The target is the putative monothiol glutaredoxin ycf64 like, from Hypnea.

Target sequence: MQKNFNTTIETLIKQYPIVLFIKGDKYSQKCNFSKQAVDILNKFNIEYHTINVLNNKKLKDQLKIHSQWPTIPQLYINQEFIGGTDIIINLYKTLKLHEILEVHVNS

Starting minibinder sequence: DEEIRRLYRMLRPLEAEYADAEEELAELEEEDDEDDEDEIAELRAFMAVLRRPMQFLNPILARHIVEMFRRRRRRQ

The two are predicted to dock like this:
């Protein structure tokens, strides 16, 4: 059985329960969409991992292929692609993101 | 989940067009060239047209994502 060379994304989302792919880092986002996503996650006092796609064009391309989603940011929870900023905002405003993250924090 | 896949399929081209327009807009605004003002206005108008169906579909998708996580919680 051969290994899939497009596994960098799969490895990262398996290694970290909550992964947010952004433009910039956790402390300095390069676009407003990435800033909004980070600001929301920071309200939960949870551990999450950010990956800056601007420093790695190959990663950015692989991410689009893996999720079949064309934009950054991209949020993954328990290896499931959740969505980008608009989805994150909607889940937060409807208090559903709290429910999803509560399972993580309390497990 | 079929509904989540259908909603992603509907959103995908809209998100792609919006991202392309946003990237082009950022390039034009960085140049700060007055000759580009009409082009910037056209891009912003195009992005606004795209935002409407995106804003309609996003809450529907979010509801299905929540249900997916609820089903997984019951299985654990």
């Amino acid at each position: 059985m051969q290994k899939n060379f497009n596994t960098t994304i799969e490895t990262l989302i398996k290694q970290y329960p909550i992964v947010l792919f952004i433009k910039g880092d956790k402390y300095s986002q390069k676009c407003n969409f990435s800033k909004q996503a980070v600001d929301i996650l920071n309200k939960f006092n949870i551990e999450y991992h950010t990956i800056n796609v601007l420093n790695n064009k190959k990663l950015k391309d692989q991410l689009k292929i893996h999720s079949q989603w064309p934009t950054i940011p991209q949020l993954y929870i328990n290896q499931e692609f959740i969505g980008g900023t608009d989805i994150i905002i909607n889940l937060y405003k409807t208090l559903k993101l709290h429910e999803i993250l509560e399972v993580h924090v309390n497990s | 989940d079929e509904e989540i896949r259908r909603l992603y399929r509907m959103l995908r081209p809209l998100e792609a067009e919006y991202a392309d327009a946003e990237e082009e807009l950022a390039e034009l605004e960085e140049e700060d060239d007055e000759d580009d003002e009409d082009e910037i206005a056209e891009l912003r108008a195009f992005m606004a047209v795209l935002r409407r169906p995106m804003q309609f579909l996003n809450p529907i998708l979010a509801r299905h994502i929540v249900e997916m996580f609820r089903r997984r919680r019951r299985r654990q």

Nothing here has been measured, and all structures and effects on binding are computed predictions.

## Mutant 1: M54K+R72K

In the binder's second helix, Met54 grazes target Asp86, while Arg72 lies against target Glu80 in a salt bridge. If M54K+R72K is engineered into this binder, the target is predicted to find it a looser partner. The mutant cannot be placed reliably on the target, so its contacts are unknown, and this pairing cannot single out either lysine. The starting design is retained.

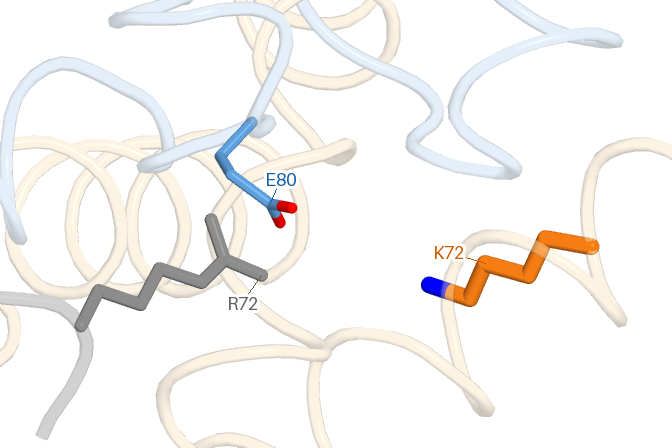
R72K beside target Glu80, with the mutant laid onto the earlier pose, the old side chain gray, the new one orange and the target residue blue. Here and below, any dashes link polar atoms that lie close in one sampled model; the text goes by what most predictions agree on, which may be fewer bonds.

## Mutant 2: M68F

Binder Met68, in the second helix, rests against target Glu80. In this binder, M68F does not appreciably alter predicted binding, and it is set aside. The ring meets the same glutamate, apparently doing the same job, while binder Ala19 and Arg72 stop packing against target Thr71 and Glu80, respectively.

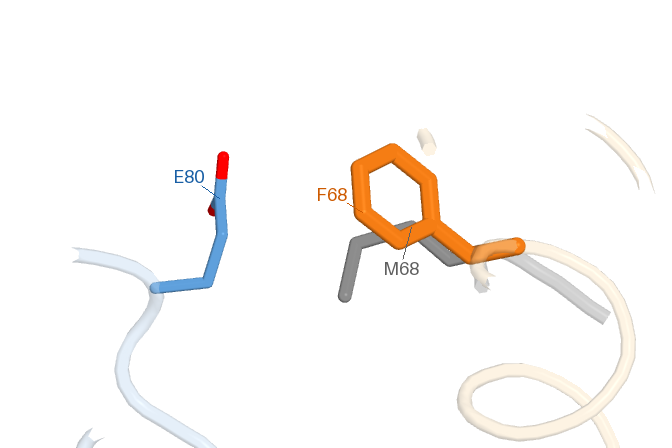
M68F beside target Glu80.

## Mutant 3: D36A

Binder Asp36, in the second helix, has no lasting contact with the target. With D36A, the predicted affinity stays about where it was, and aspartate remains. Alanine does not engage the target either, which probably explains why losing the charge matters little.

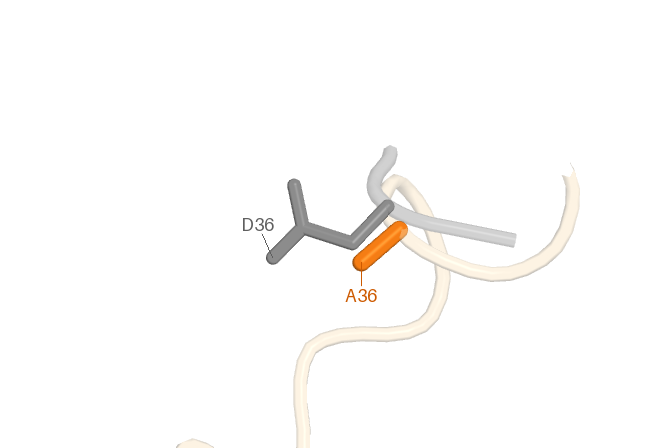
D36A, with the old binder laid onto the new pose and no target residue near enough to draw.

## Mutant 4: E22N

Binder Glu22, in the first helix, leans on target Phe33. Engineering in E22N is predicted to give the target a tighter partner, and this becomes the best design so far.

Asn22 only brushes the ring. Binder Glu15 now packs against target Thr71 in place of binder Ala19, and binder Asn58 loses its packing with target Asp86. A neutral amide may be easier to accommodate beside an aromatic ring than a carboxylate, which is costly to strip of water.

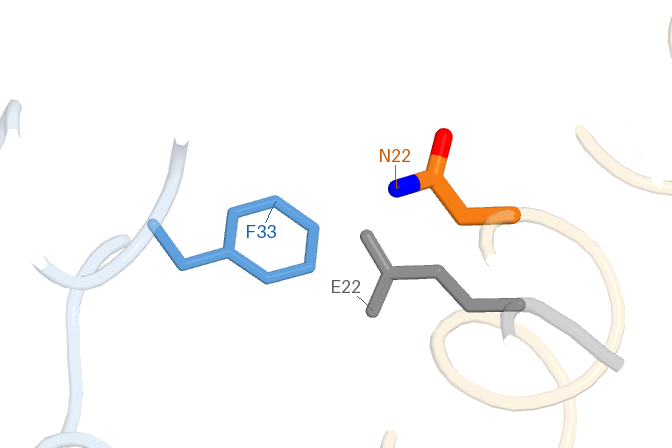
E22N beside target Phe33.

## Mutant 5: L11M

Binder Leu11, in the first helix, sits against target Trp69. In this binder, L11M reduces predicted binding, so leucine stays. Methionine touches the same tryptophan, and the contacts do not explain the loss. Its more flexible chain may cost more to hold still than branched leucine.

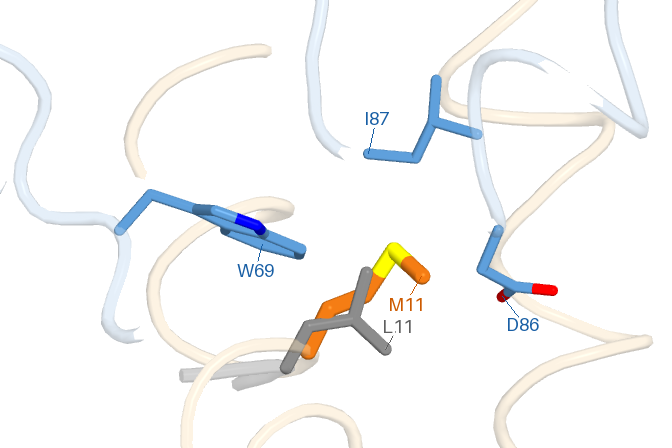
L11M with target Trp69, Asp86 and Ile87.

## Mutant 6: A26E

Binder Ala26, in the first helix, makes no consistent target contact. With A26E, the computed affinity is essentially unchanged, and the replacement is dropped. The glutamate just reaches target Cys31 and Asn32, probably too lightly to matter. Binder Ala19 regains target Thr71, while binder Glu15 loses its contacts with target Pro70 and Thr71, hydrogen bond included.

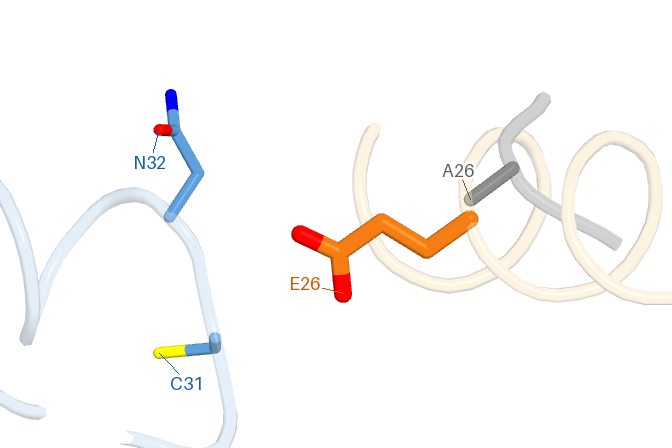
A26E near target Cys31 and Asn32.

## Mutant 7: R72H

Binder Arg72 lies along target Glu80 and pairs with its charge. If R72H is introduced, the target is expected to find the binder much the same partner, and arginine stays. Histidine still touches the glutamate but forms no salt bridge, suggesting that the bridge contributes little in this design.

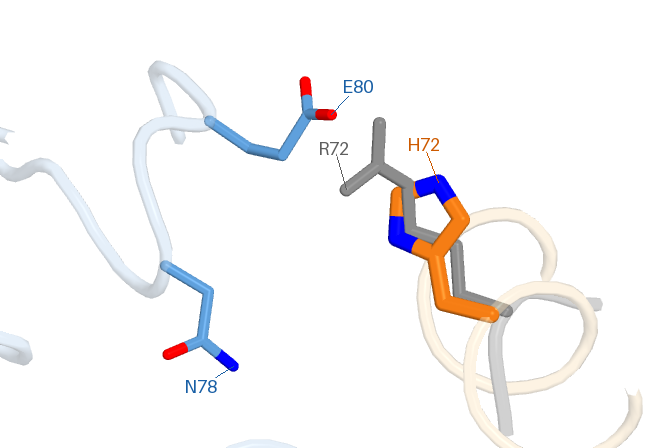
R72H with target Asn78 and Glu80.

## Mutant 8: R70E

Binder Arg70, in the second helix, rests on target Glu99 and forms a salt bridge with it. Here R70E reduces modelled binding and is not kept.

The new carboxylate sits near that of target Glu99, and turning attraction into repulsion is the likely cause. Farther away, binder Glu15 gives up target Thr71 as binder Ala19 picks it up, and binder Asn58 loses target Ile87.

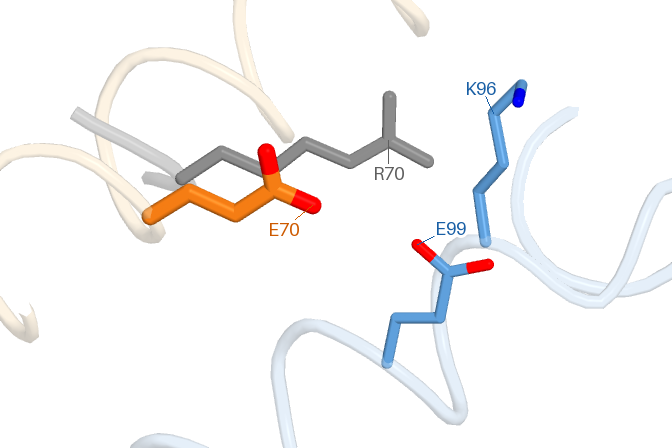
R70E with target Lys96 and Glu99.

## Mutant 9: Y8R

Binder Tyr8, in the first helix, lies against target Trp69 and Phe81 and hydrogen bonds to the backbone of target Phe81 and Ile82. With Y8R, the predicted affinity rises sharply, and the replacement joins E22N in the best design so far.

Arginine keeps the same partners, while binder Asn58 gains packing and a hydrogen bond with target Asp86. The difference may lie in contact quality. A guanidinium group can donate several hydrogen bonds to a strand's carbonyls, and its positive charge is attracted to aromatic faces.

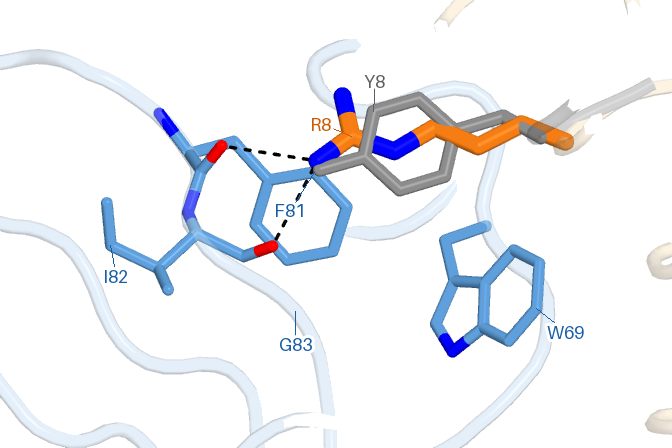
Y8R with target Trp69, Phe81, Ile82 and Gly83.

## Mutant 10: D35G

Binder Asp35, in the second helix, has no regular partner on the target. In this binder, D35G leaves predicted binding about the same and is not adopted. Glycine also stays out of the interface, so any helix flexibility it adds seems unimportant to binding.

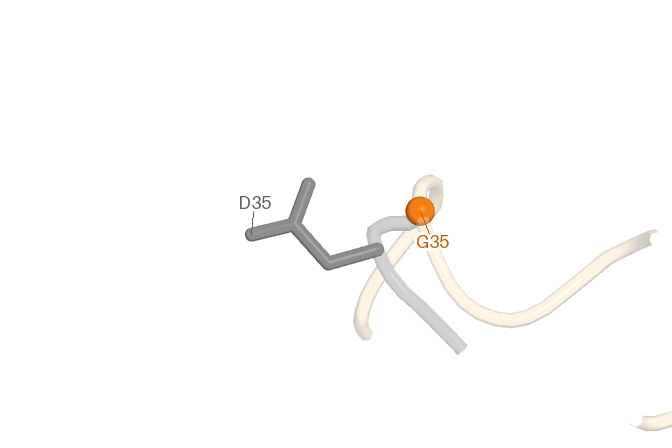
D35G, with no target residue close enough to show.

## Mutant 11: F69I+R72K

In the second helix, binder Phe69 touches target Ile77, Glu80, Ile82 and Ile100, and binder Arg72 forms a salt bridge with Glu80. With F69I+R72K built in, the target is predicted to find the binder a tighter partner. Both replacements enter the best design so far.

Ile69 reaches only target Glu80 and Ile82, and Lys72 preserves the bridge. Binder Arg73 trades a salt bridge with target Glu99 for a hydrogen bond to the backbone of target Ile100. Binder Asn58 and Ala62 lose target Ile87 and Leu91, respectively. The smaller side chains may let the helix end settle differently, though this mutant alone cannot divide the credit.

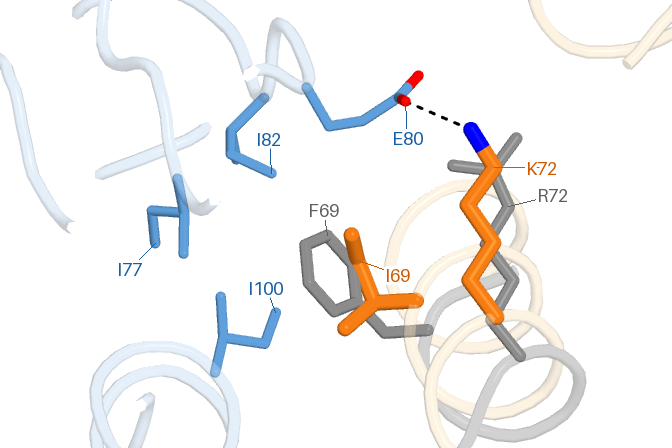
F69I+R72K with target Ile77, Glu80, Ile82 and Ile100.

## Mutant 12: M54K

Binder Met54 makes only glancing contact with target Asp86. In this binder, M54K greatly reduces predicted binding, so methionine stays.

As in mutant 1, no reliable bound arrangement emerges, which points to M54K as the likely problem there too. A lysine near an aspartate looks attractive, and there are no contacts to explain the result. Methionine may support the binder's own helix packing, or occupy a site too enclosed for a charge.

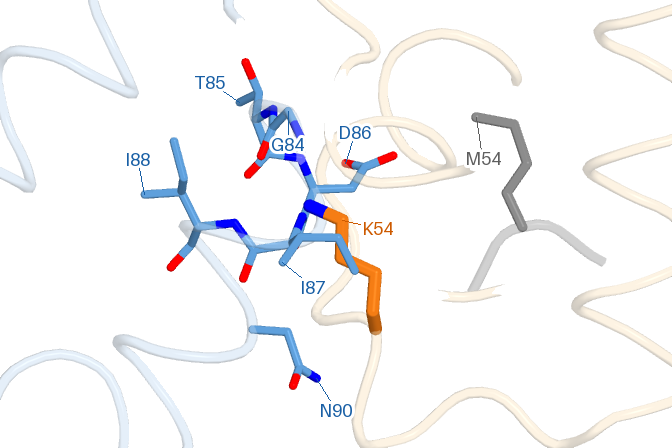
M54K, with the mutant laid onto the earlier pose, among target Gly84, Thr85, Asp86, Ile87, Ile88 and Asn90.

## Mutant 13: E23D+V66Y

Binder Glu23, in the first helix, forms a salt bridge with target Lys23, and binder Val66, in the second, touches target Lys96. With E23D+V66Y, the predicted affinity holds roughly level, and neither replacement is kept.

Aspartate maintains the bridge. Tyrosine spreads across target Lys96, Glu99 and Ile100 and hydrogen bonds to Glu99. Binder Asn22, Pro59 and Ala62 gain contacts with target Asn32, Asn90 and Ile87, respectively, but binder Glu15 loses target Pro70 and Thr71. The gains and losses may cancel.

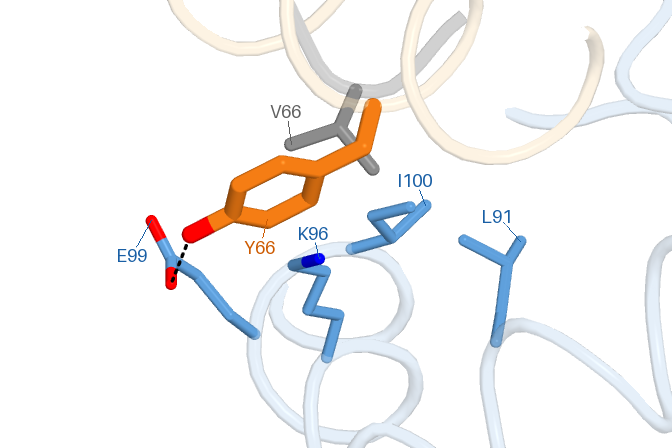
V66Y with target Leu91, Lys96, Glu99 and Ile100.

## Mutant 14: V66Y

Binder Val66, which rests on target Lys96, is now replaced alone. If V66Y is engineered in, the target is expected to find an essentially unchanged partner, and valine remains.

Tyrosine makes the same broad contacts, and binder Glu15 again loses target Pro70 and Thr71. The matching outcome suggests that E23D is not masking a benefit in mutant 13. A side chain can cover more of the target without improving predicted binding.

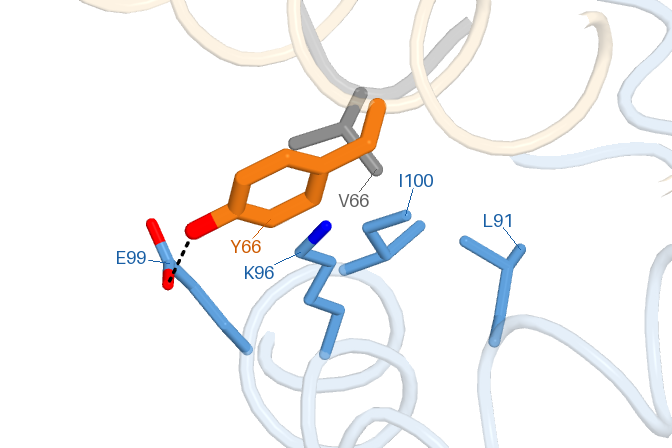
V66Y beside target Leu91, Lys96, Glu99 and Ile100.

## Mutant 15: D32G+R51Q

Binder Asp32 sits in the loop without a stable target contact, while binder Arg51, in the second helix, forms a salt bridge with target Asp86. In this binder, D32G+R51Q makes little difference to computed binding, and the pair is left out.

Neither new residue holds on to the target, and binder Glu15 loses target Pro70 and Thr71. The bridge appears dispensable, unless the loop glycine compensates for it.

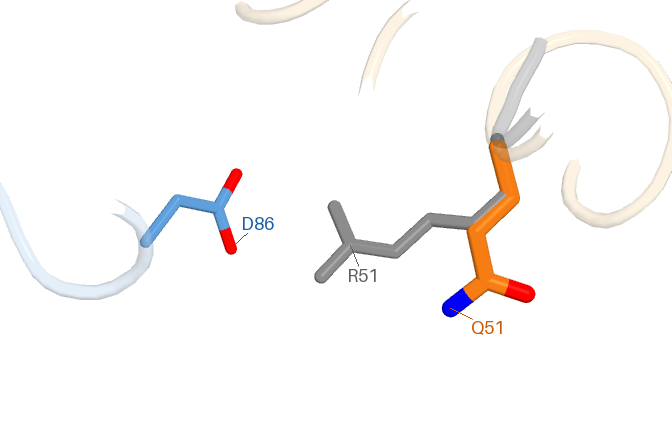
R51Q near target Asp86.

## Mutant 16: I69F

Binder Ile69 touches target Glu80 and Ile82, and this replacement restores the original ring while retaining binder Lys72. With I69F, the predicted affinity falls, so isoleucine stays.

The ring regains target Ile77 and Ile100, and binder Asn58 and Ala62 recover target Ile87 and Leu91. However, binder Arg73 loses its hydrogen bonds to the backbone of target Glu99 and Ile100. This isolates a benefit of isoleucine alongside Lys72, perhaps because the bulkier ring holds the helix end away from that backbone.

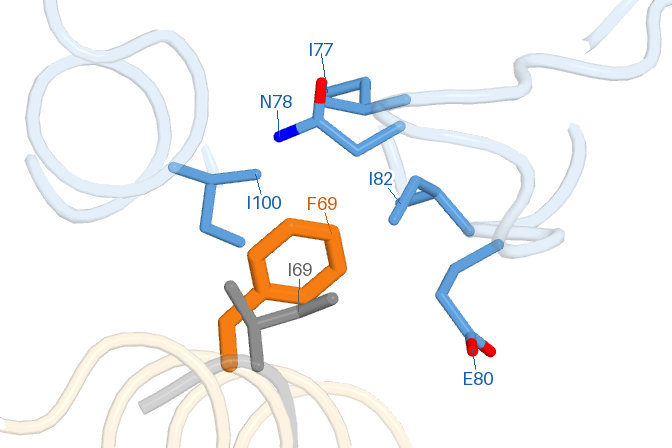
I69F with target Ile77, Asn78, Glu80, Ile82 and Ile100.

## Mutant 17: R8L+E23L

Binder Arg8 contacts target Trp69 and Phe81 and hydrogen bonds to the backbone of target Phe81 and Ile82, while binder Glu23 pairs with target Lys23. Engineering in R8L+E23L is predicted to give the target a looser partner, and neither replacement is kept.

Leu8 retains only target Trp69, Leu23 has no lasting partner, and binder Ile65 loses target Ile87. Leucine side chains can supply neither hydrogen bonds nor a salt bridge, so either replacement, or both, could be responsible.

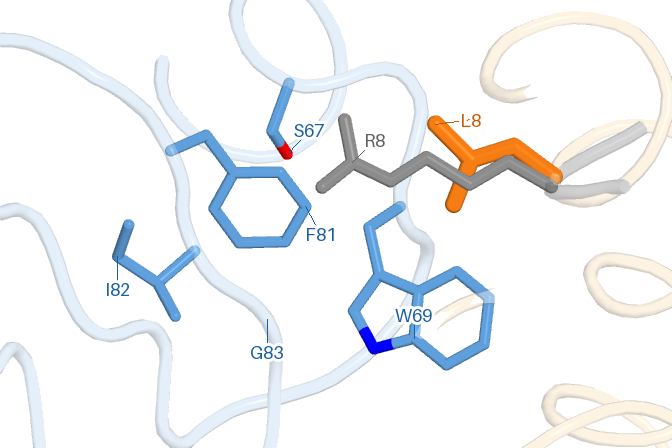
R8L with target Ser67, Trp69, Phe81, Ile82 and Gly83.

## The resulting design and what the target favors

The best design overall carries Y8R+E22N+F69I+R72K. It is predicted to bind far better than the starting design, through a confidently modelled interface.

Final sequence: DEEIRRLRRMLRPLEAEYADANEELAELEEEDDEDDEDEIAELRAFMAVLRRPMQFLNPILARHIVEMIRRKRRRQ

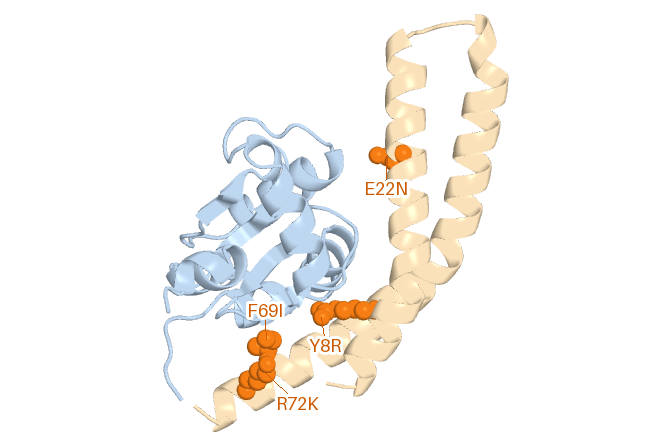
The final complex, with the target pale blue, the binder pale orange and the side chains that differ from the start as orange spheres.

On the binder's first helix, the predictions most strongly favor arginine at position 8, against target Trp69 and Phe81 and within reach of the backbone of target Phe81 and Ile82. They prefer leucine to methionine at 11, beside target Trp69, and neutral asparagine to glutamate at 22, beside target Phe33. Binder Arg12, Glu15, Ala16 and Tyr18 also cover target Phe33 and the Trp69 to Thr71 loop, but their alternatives are untested.

On the second helix, the predictions favor compact isoleucine over phenylalanine at 69, with binder Arg73 reaching the backbone of target Glu99 and Ile100. They also favor keeping methionine at 54 and arginine at 70, the latter facing target Glu99. Binder Leu61 and Ile65 provide hydrophobic cover for target Ile87 and Ile82, and binder Asn58 hydrogen bonds to target Asp86, though none of these is varied. Position 72 appears tolerant, with lysine maintaining the bridge to target Glu80.

The predictions argue most strongly against lysine at binder position 54, and also against glutamate at 70 and the paired leucines at 8 and 23. They show no clear gain from aromatic rings at 66 or 68, or from the replacements tried outside the interface.